Researcher: A glutamate on a helix of the target, a DUF3077 domain-containing protein from Pseudomonas, lies against the CDR2 loop of our nanobody.

The target sequence is MKKPTPNPPEQAHSHPLFCVRPDLSTEEALSNASEILENAVVTGHEAAEHMHGLHREQLMTLVQSVEMAQILVEAALAREFPVAGSSI

The starting nanobody is QVQLVESGGGLVQAGGSLRLSCAASGSSLSGYHVGWYRQAPGKQREVVATSTIYRSPTYADSVKGRFTISRDNDKNTVDLQMNNLKPEDTADYYCRASALGVDAPLEVYWGQGTQVTVSS

Modelled complex:
Amino acid sequence: MKKPTPNPPEQAHSHPLFCVRPDLSTEEALSNASEILENAVVTGHEAAEHMHGLHREQLMTLVQSVEMAQILVEAALAREFPVAGSSI
Amino acid sequence: QVQLVESGGGLVQAGGSLRLSCAASGSSLSGYHVGWYRQAPGKQREVVATSTIYRSPTYADSVKGRFTISRDNDKNTVDLQMNNLKPEDTADYYCRASALGVDAPLEVYWGQGTQVTVSS
């Protein structure tokens, strides 16, 4: 017998070009993504403070797209992993 | 359609406290990404605090430890508790709510603002 009975791949991901660590849950991955997107939104707003005209407008358009992605991630988290409650 | 109305601004001495409140009508804020923004004279509007649907709130570095954003689902409000106020906190404060709507990619609603003046 070439192989022992393998464990089920309960943490396997379907994306063919990349592997995510088996111990990173979907909730953890999406929560980390939301934090990254939030930081990008904040950083973009702070950078725009020092810009003017067309360059500022282009940055703000990018920041809006990032916020839209964050809202989708947050909605998915809330739908699939209901939070017991929110706080400050 | 969501309407946002801020209240609680005013004149306060440095070191003092104020509580801003943003009351929403037309829809519940529970499905919205909400935040407080401010605009000082001659400056661009900047983010102060955000409350997303899932994660804990985030704060601008300049207000961490002094400001607290909170939601009250029963009153349909989002509040900003501002402690240990400094003259540099002087600004117009705005409530913002955002969500993805059925007919548009991003819905964004702003209140008309409430003025905070911190005297030294």

What surrounds that glutamate, E74?

Modeller: A mostly helical site, with more glutamates and nonpolar residues such as M68, I71 and L77. All structures and binding effects here are computed predictions, not measurements. Numbering is sequential along each chain, not an antibody scheme. The residues that change are the binder's, and their contact partners are the target's.

Researcher: Take H33K/T52Y/Y54R/L106Y. H33 in CDR1 touches Q70 and I71. In CDR2, T52 hydrogen-bonds to E74, and Y54 spans E27, E74, L77, F81 and V83. L106 in CDR3 meets Q64 and M68. How is binding affected?

Modeller: Positively, by prediction, so this becomes the baseline. K33 forms salt bridges with E38 and E67, and R54 with E27. Y52 lies against E38 and E74, while Y106 adds a hydrogen bond to E67. Positive charge plausibly suits this acidic surface, though no single change can take the credit.

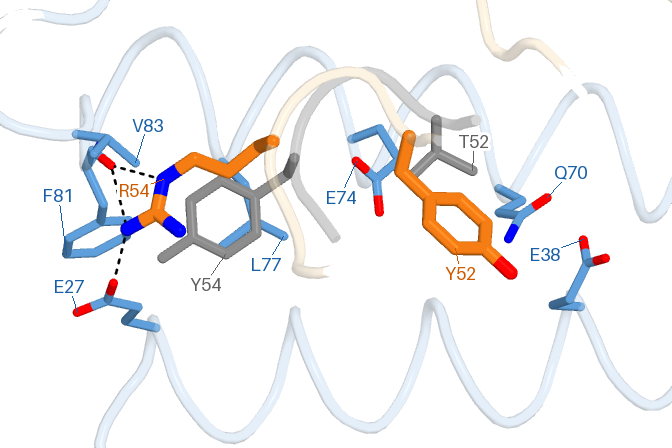
Y54R and T52Y near target E27, E38 and E74, with old side chains gray, new ones orange and target residues blue. Each close-up shows one of several predicted models, with close polar atoms joined by dashes; only those that persist from model to model count as bonds in the text.

Researcher: S30 in CDR1 grazes I88, S98 in CDR3 hydrogen-bonds to E67, and Y52 and Y106 sit as described. True or false: S30D/Y52R/S98T/Y106D alters binding very little.

Modeller: False; predicted binding deteriorates sharply, and no reliable pose emerges. An aspartate at 106 might repel E67, but that is only one suspect.

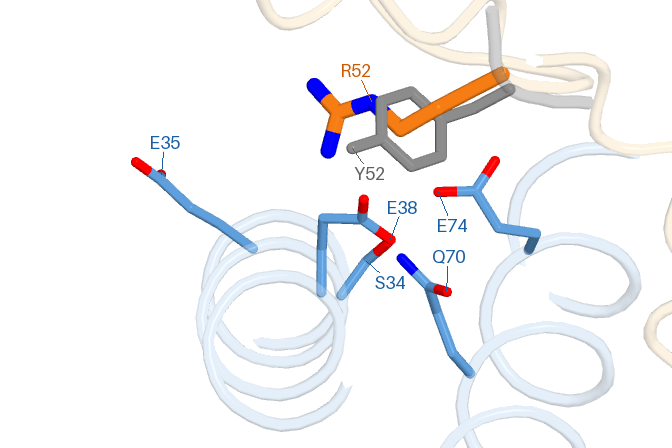
Y52R laid onto the baseline pose, near target E35, E38 and E74.

Researcher: What's the outcome of S98Q alone, replacing that serine beside E67?

Modeller: A large predicted reduction, with the binder's placement uncertain. Glutamine can also hydrogen-bond, so its extra length may be the problem.

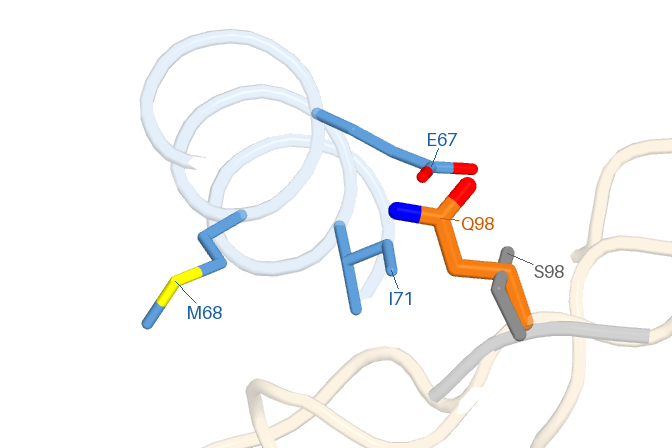
S98Q laid onto the baseline pose, near target E67, M68 and I71.

Researcher: Y52T/R54Y/S98R/Y106L restores the starting residues facing E74, E27 and Q64, and puts arginine in the serine's place by E67. How does binding respond?

Modeller: Very negatively in the prediction, which settles on no pose. Arginine offers a complementary charge but may not fit, and the reversions confound its effect.

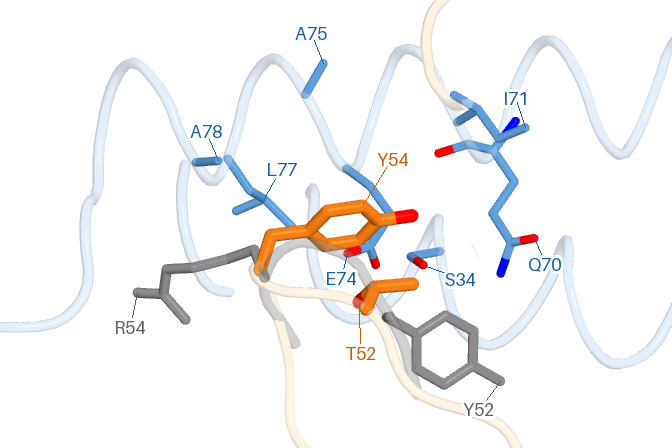
R54Y and Y52T laid onto the baseline pose, near target I71, E74 and L77.

Researcher: R54 pairs with E27, hydrogen-bonds to the F81 backbone and lies along L77, A78 and V83. True or false: R54T makes little difference.

Modeller: False; modelled binding weakens. Threonine keeps only a contact with A78, and the neighbouring binder residue I53 loses hold of E74. Arginine's reach and charge both seem useful here.

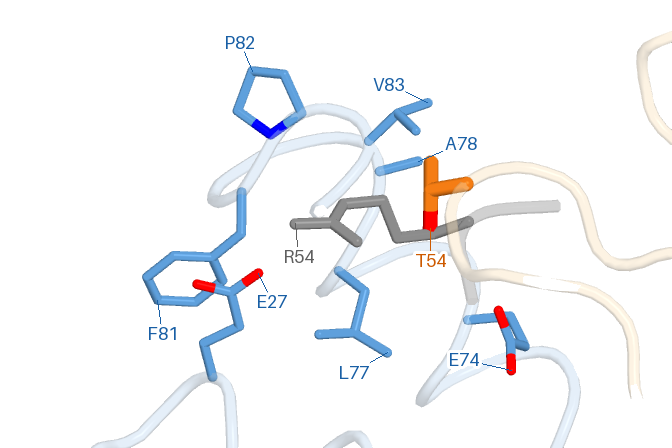
R54T near target E27, L77, A78 and F81.

Researcher: R55 in CDR2 pairs with E35 and touches E74, Y52 rests on E38 and E74, and S98 bonds to E67. What comes of Y52W/R55Q/S98F?

Modeller: A steep predicted reduction, without a dependable pose. Lost charge at 55 or added bulk at 52 and 98 could each contribute.

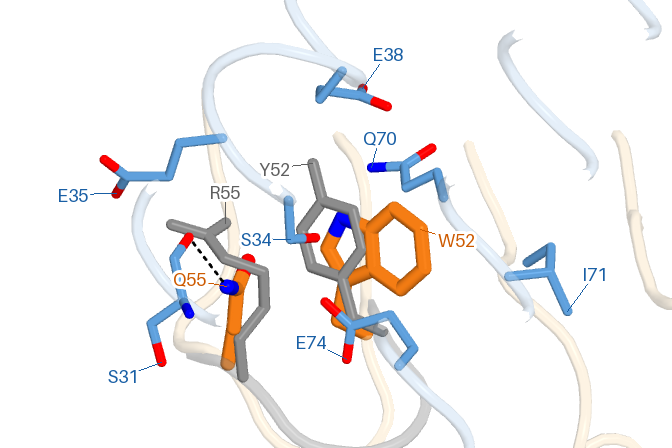
R55Q and Y52W near target E35, E38 and E74.

Researcher: G31 in CDR1 has no steady partner, K33 bridges E38 and E67, and Y106 bonds to E67. How does G31F/K33Q/Y106F affect binding?

Modeller: Very negatively, as computed, and the pose is unresolved. The mutant gives up lysine's charge and tyrosine's hydroxyl, both used against glutamates, though the new ring at 31 could matter too.

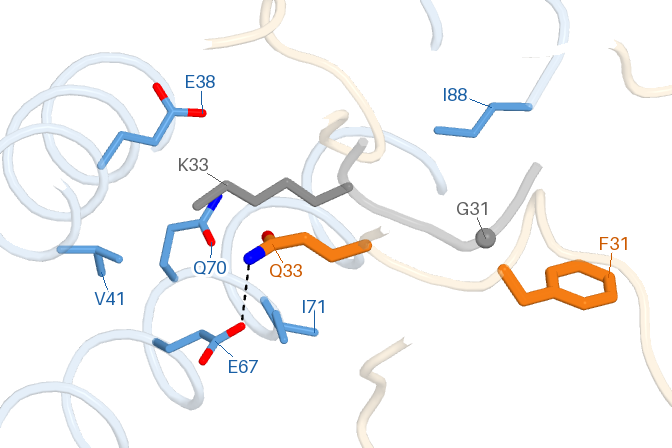
K33Q and G31F near target E38, E67 and I88.

Researcher: K33H/Y52K/S98L replaces side chains that meet E38, E67 and E74. True or false: binding stays about the same.

Modeller: False; it is predicted to deteriorate, with no trustworthy pose. Histidine is mostly neutral, and a lysine at 52 evidently doesn't offset the combined changes.

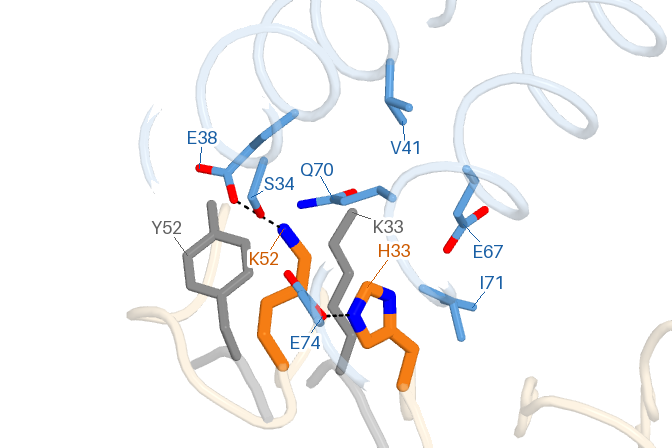
K33H and Y52K near target E38, E67 and E74.

Researcher: L100 in CDR3 nestles against M68, I71 and L72. What's the outcome of L100V?

Modeller: A predicted improvement, and the new baseline. Valine touches the same residues, while the binder's Q44, V47 and T50 lose contacts with target H50, V42 and E38. Perhaps the shorter side chain fits better, but the contacts don't explain the gain.

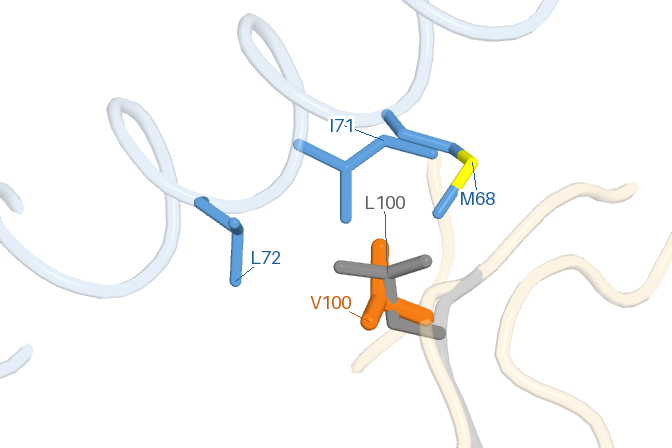
L100V against target M68, I71 and L72.

Researcher: K33 and Y106 both bond to E67, with K33 also reaching E38 and Y106 covering Q64 and M68. How does K33S/Y106L affect binding?

Modeller: Predicted binding falls heavily, and the pose becomes uncertain. Serine is short and uncharged, and leucine has no hydrogen-bonding side chain, so E67 probably loses partners.

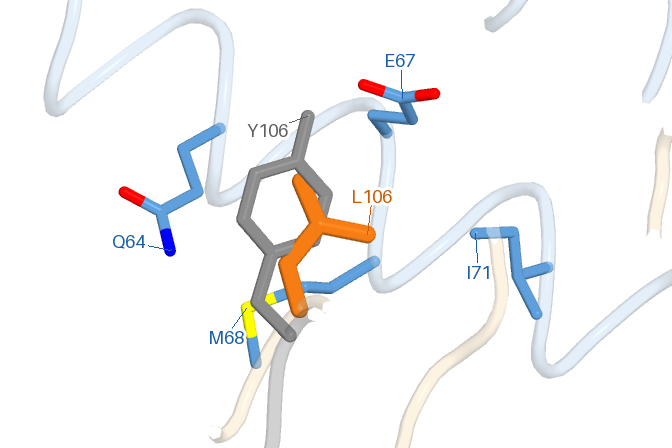
Y106L near target Q64, E67 and M68.

Researcher: V100 and Y106 share M68, with the valine extending to I71 and L72. True or false: V100S/Y106H has little effect.

Modeller: False; expected binding is far weaker, with no convincing placement. Smaller, more polar side chains may cover this greasy patch poorly.

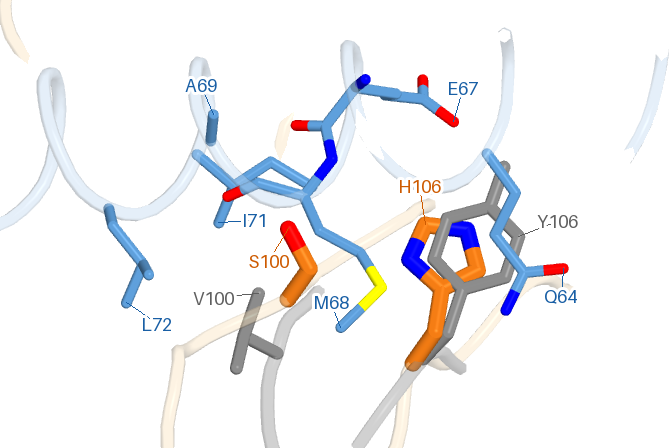
Y106H and V100S laid onto the baseline pose, near target E67, M68 and L72.

Researcher: Y52W/R54L/R55H/V100I changes the tyrosine on E74, the arginines paired with E27 and E35, and the valine on I71. What's the result?

Modeller: A large predicted reduction, again lacking a firm pose. Stripping positive charge from CDR2 is a plausible cause, although it isn't isolated.

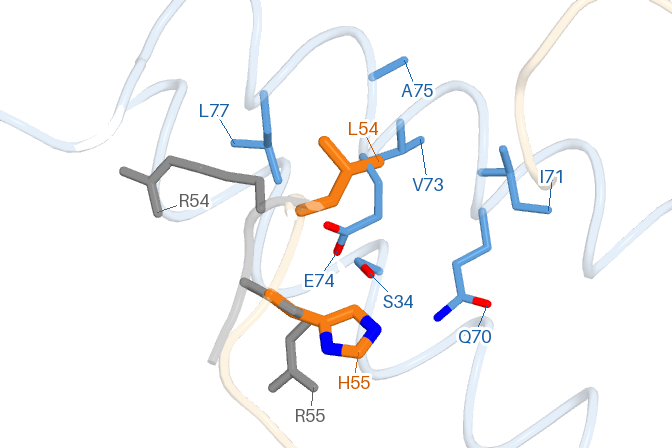
R54L and R55H laid onto the baseline pose, near target S34, E74 and L77.

Researcher: K33 and Y52 both meet E38, and Y106 meets E67. How does binding fare with K33R/Y52A/Y106D?

Modeller: Much worse in the prediction, which leaves the pose in doubt. Arginine preserves the charge at 33, but the aromatic rings go and an acid arrives near E67, so this says little about arginine itself.

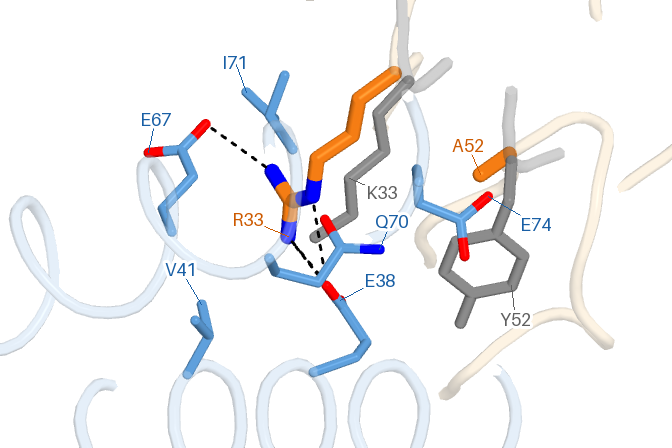
K33R and Y52A near target E38, E67 and E74.

Researcher: T50 in CDR2 now only brushes E38, R96 in CDR3 pairs with E67, and V100 sits on M68, I71 and L72. True or false: T50Y/R96K/V100I hardly matters.

Modeller: False; predicted binding declines. I100 keeps valine's partners and Y50 makes only glancing contacts. K96 loses the salt bridge, and the binder's S98 loses its hydrogen bond, so a looser hold on E67 may be responsible.

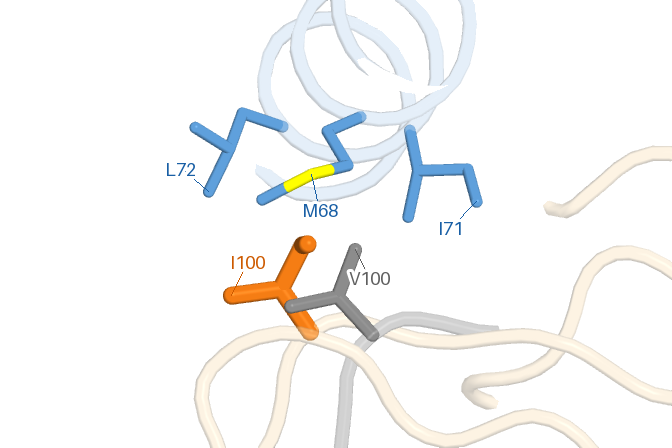
V100I against target M68, I71 and L72.

Researcher: In CDR3, S98 bonds to E67 and A104 has no steady contact. What's the outcome of S98A/A104G?

Modeller: A predicted improvement, carried forward as the baseline. A98 just skims E67 and I71, and G104 skims M68. The serine's hydrogen bond is apparently dispensable. Smaller residues might let the loop settle, but the contacts offer no clear reason.

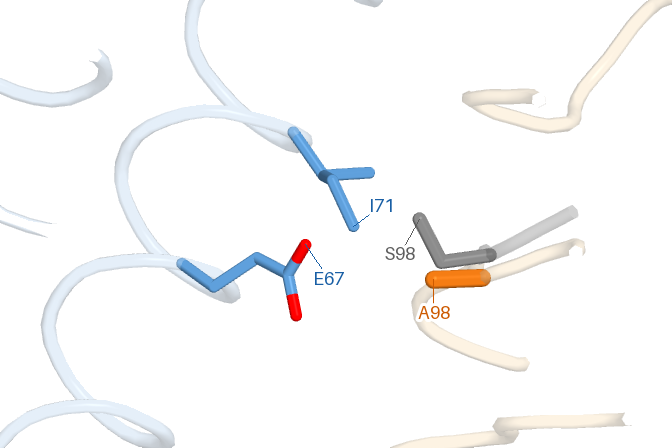
S98A near target E67 and I71.

Researcher: I53 in CDR2 leans on E74. How is binding affected by I53P?

Modeller: Very negatively, by prediction. Proline hardly reaches E74, and the binder's R54 and R55 lose their backbone hydrogen bonds to it, although R54 gains contact with F81 and P82. Proline's rigid ring probably distorts the loop that holds this glutamate.

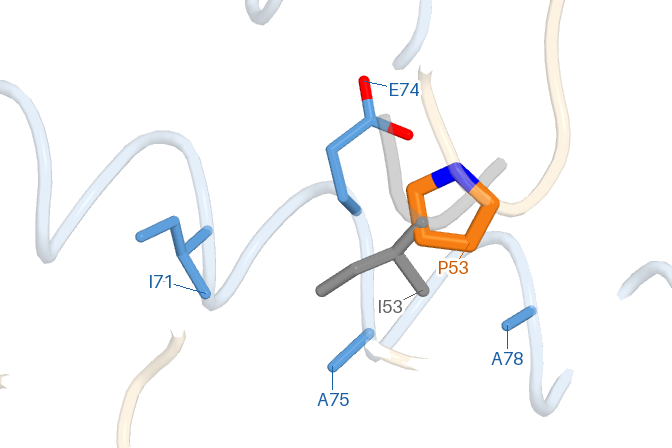
I53P near target E74, A75 and A78.

Researcher: I53L/P105T/E107L changes that same isoleucine on E74, plus CDR3 residues with no steady partners. True or false: binding barely moves.

Modeller: False; predicted binding improves, giving a new baseline. L53 makes a backbone hydrogen bond to E74 and packs against E74 and A75. T105 grazes M68, and L107 has no steady contact. Better packing or the removal of an acid could help, and their shares are unknown.

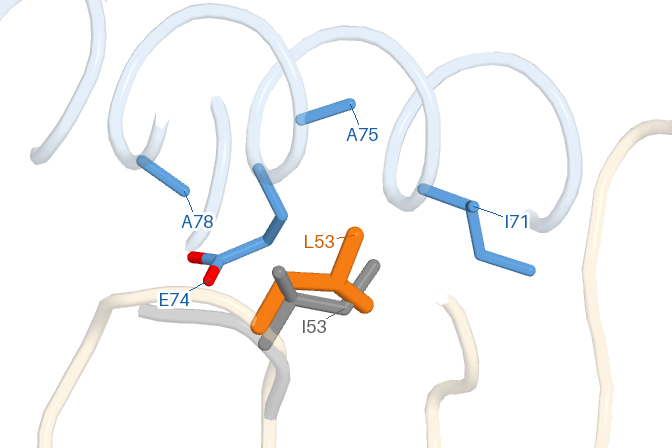
I53L near target I71, E74 and A75.

Researcher: K33 bridges E38 and E67, Y52 now hydrogen-bonds to E38, R54 pairs with E27, and Y106 bonds to E67. What comes of K33S/Y52T/R54Y/Y106A?

Modeller: A large predicted reduction, with a shifted pose. S33 keeps only I71, and A106 only M68. T52 hydrogen-bonds to E74 and Y54 to E27, but these probably can't replace the lost salt bridges and aromatic packing.

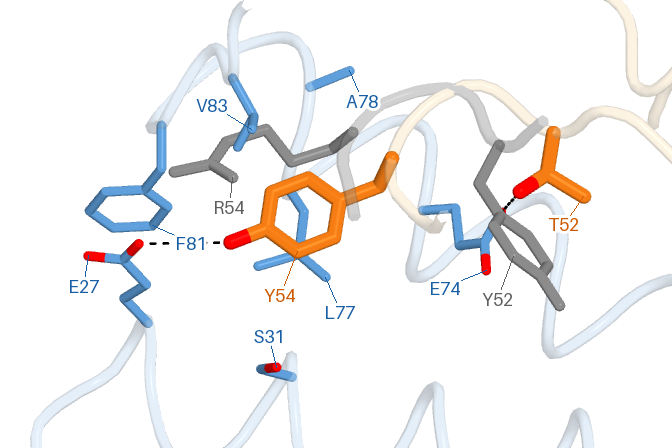
R54Y and Y52T near target E27, E74 and L77.

Researcher: Which design is best overall?

Modeller: The baseline carrying H33K/T52Y/I53L/Y54R/S98A/L100V/A104G/P105T/L106Y/E107L. Its modelled interface is confident, and it is predicted to bind far better than the start.

Its sequence is QVQLVESGGGLVQAGGSLRLSCAASGSSLSGYKVGWYRQAPGKQREVVATSYLRRSPTYADSVKGRFTISRDNDKNTVDLQMNNLKPEDTADYYCRAAAVGVDGTYLVYWGQGTQVTVSS

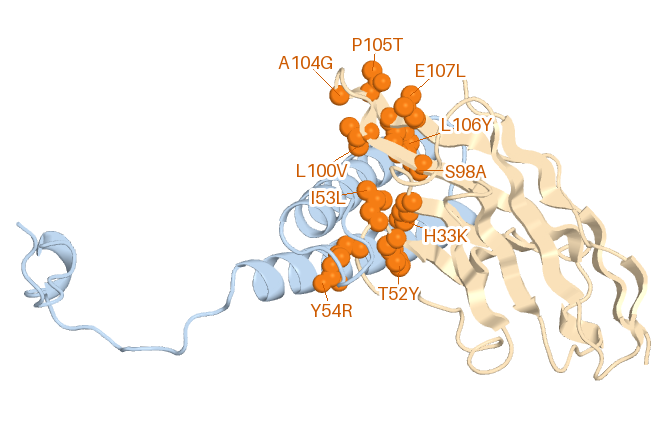
The final complex, with the target pale blue, the binder pale orange and side chains that differ from the start as orange spheres.

Researcher: So what does this target want from a binder?

Modeller: The predictions favor long, positively charged side chains reaching its glutamates: K33 to E38 and E67, R54 to E27, and R96 to E67. They favor tyrosines at 52 and 106, which combine packing with hydrogen bonds to E38 and E67. The backbone of binder residues 53 to 55 should hold E74, with leucine suiting 53. Position 100 suits a compact hydrophobe, valine, against M68, I71 and L72, and 98 seems best kept small.

They disfavor proline at 53, threonine at 54 and glutamine at 98, each seen in isolation. More tentatively, since those changes came in groups, avoid losing the charge at 33, removing the tyrosines or placing an acid beside E67.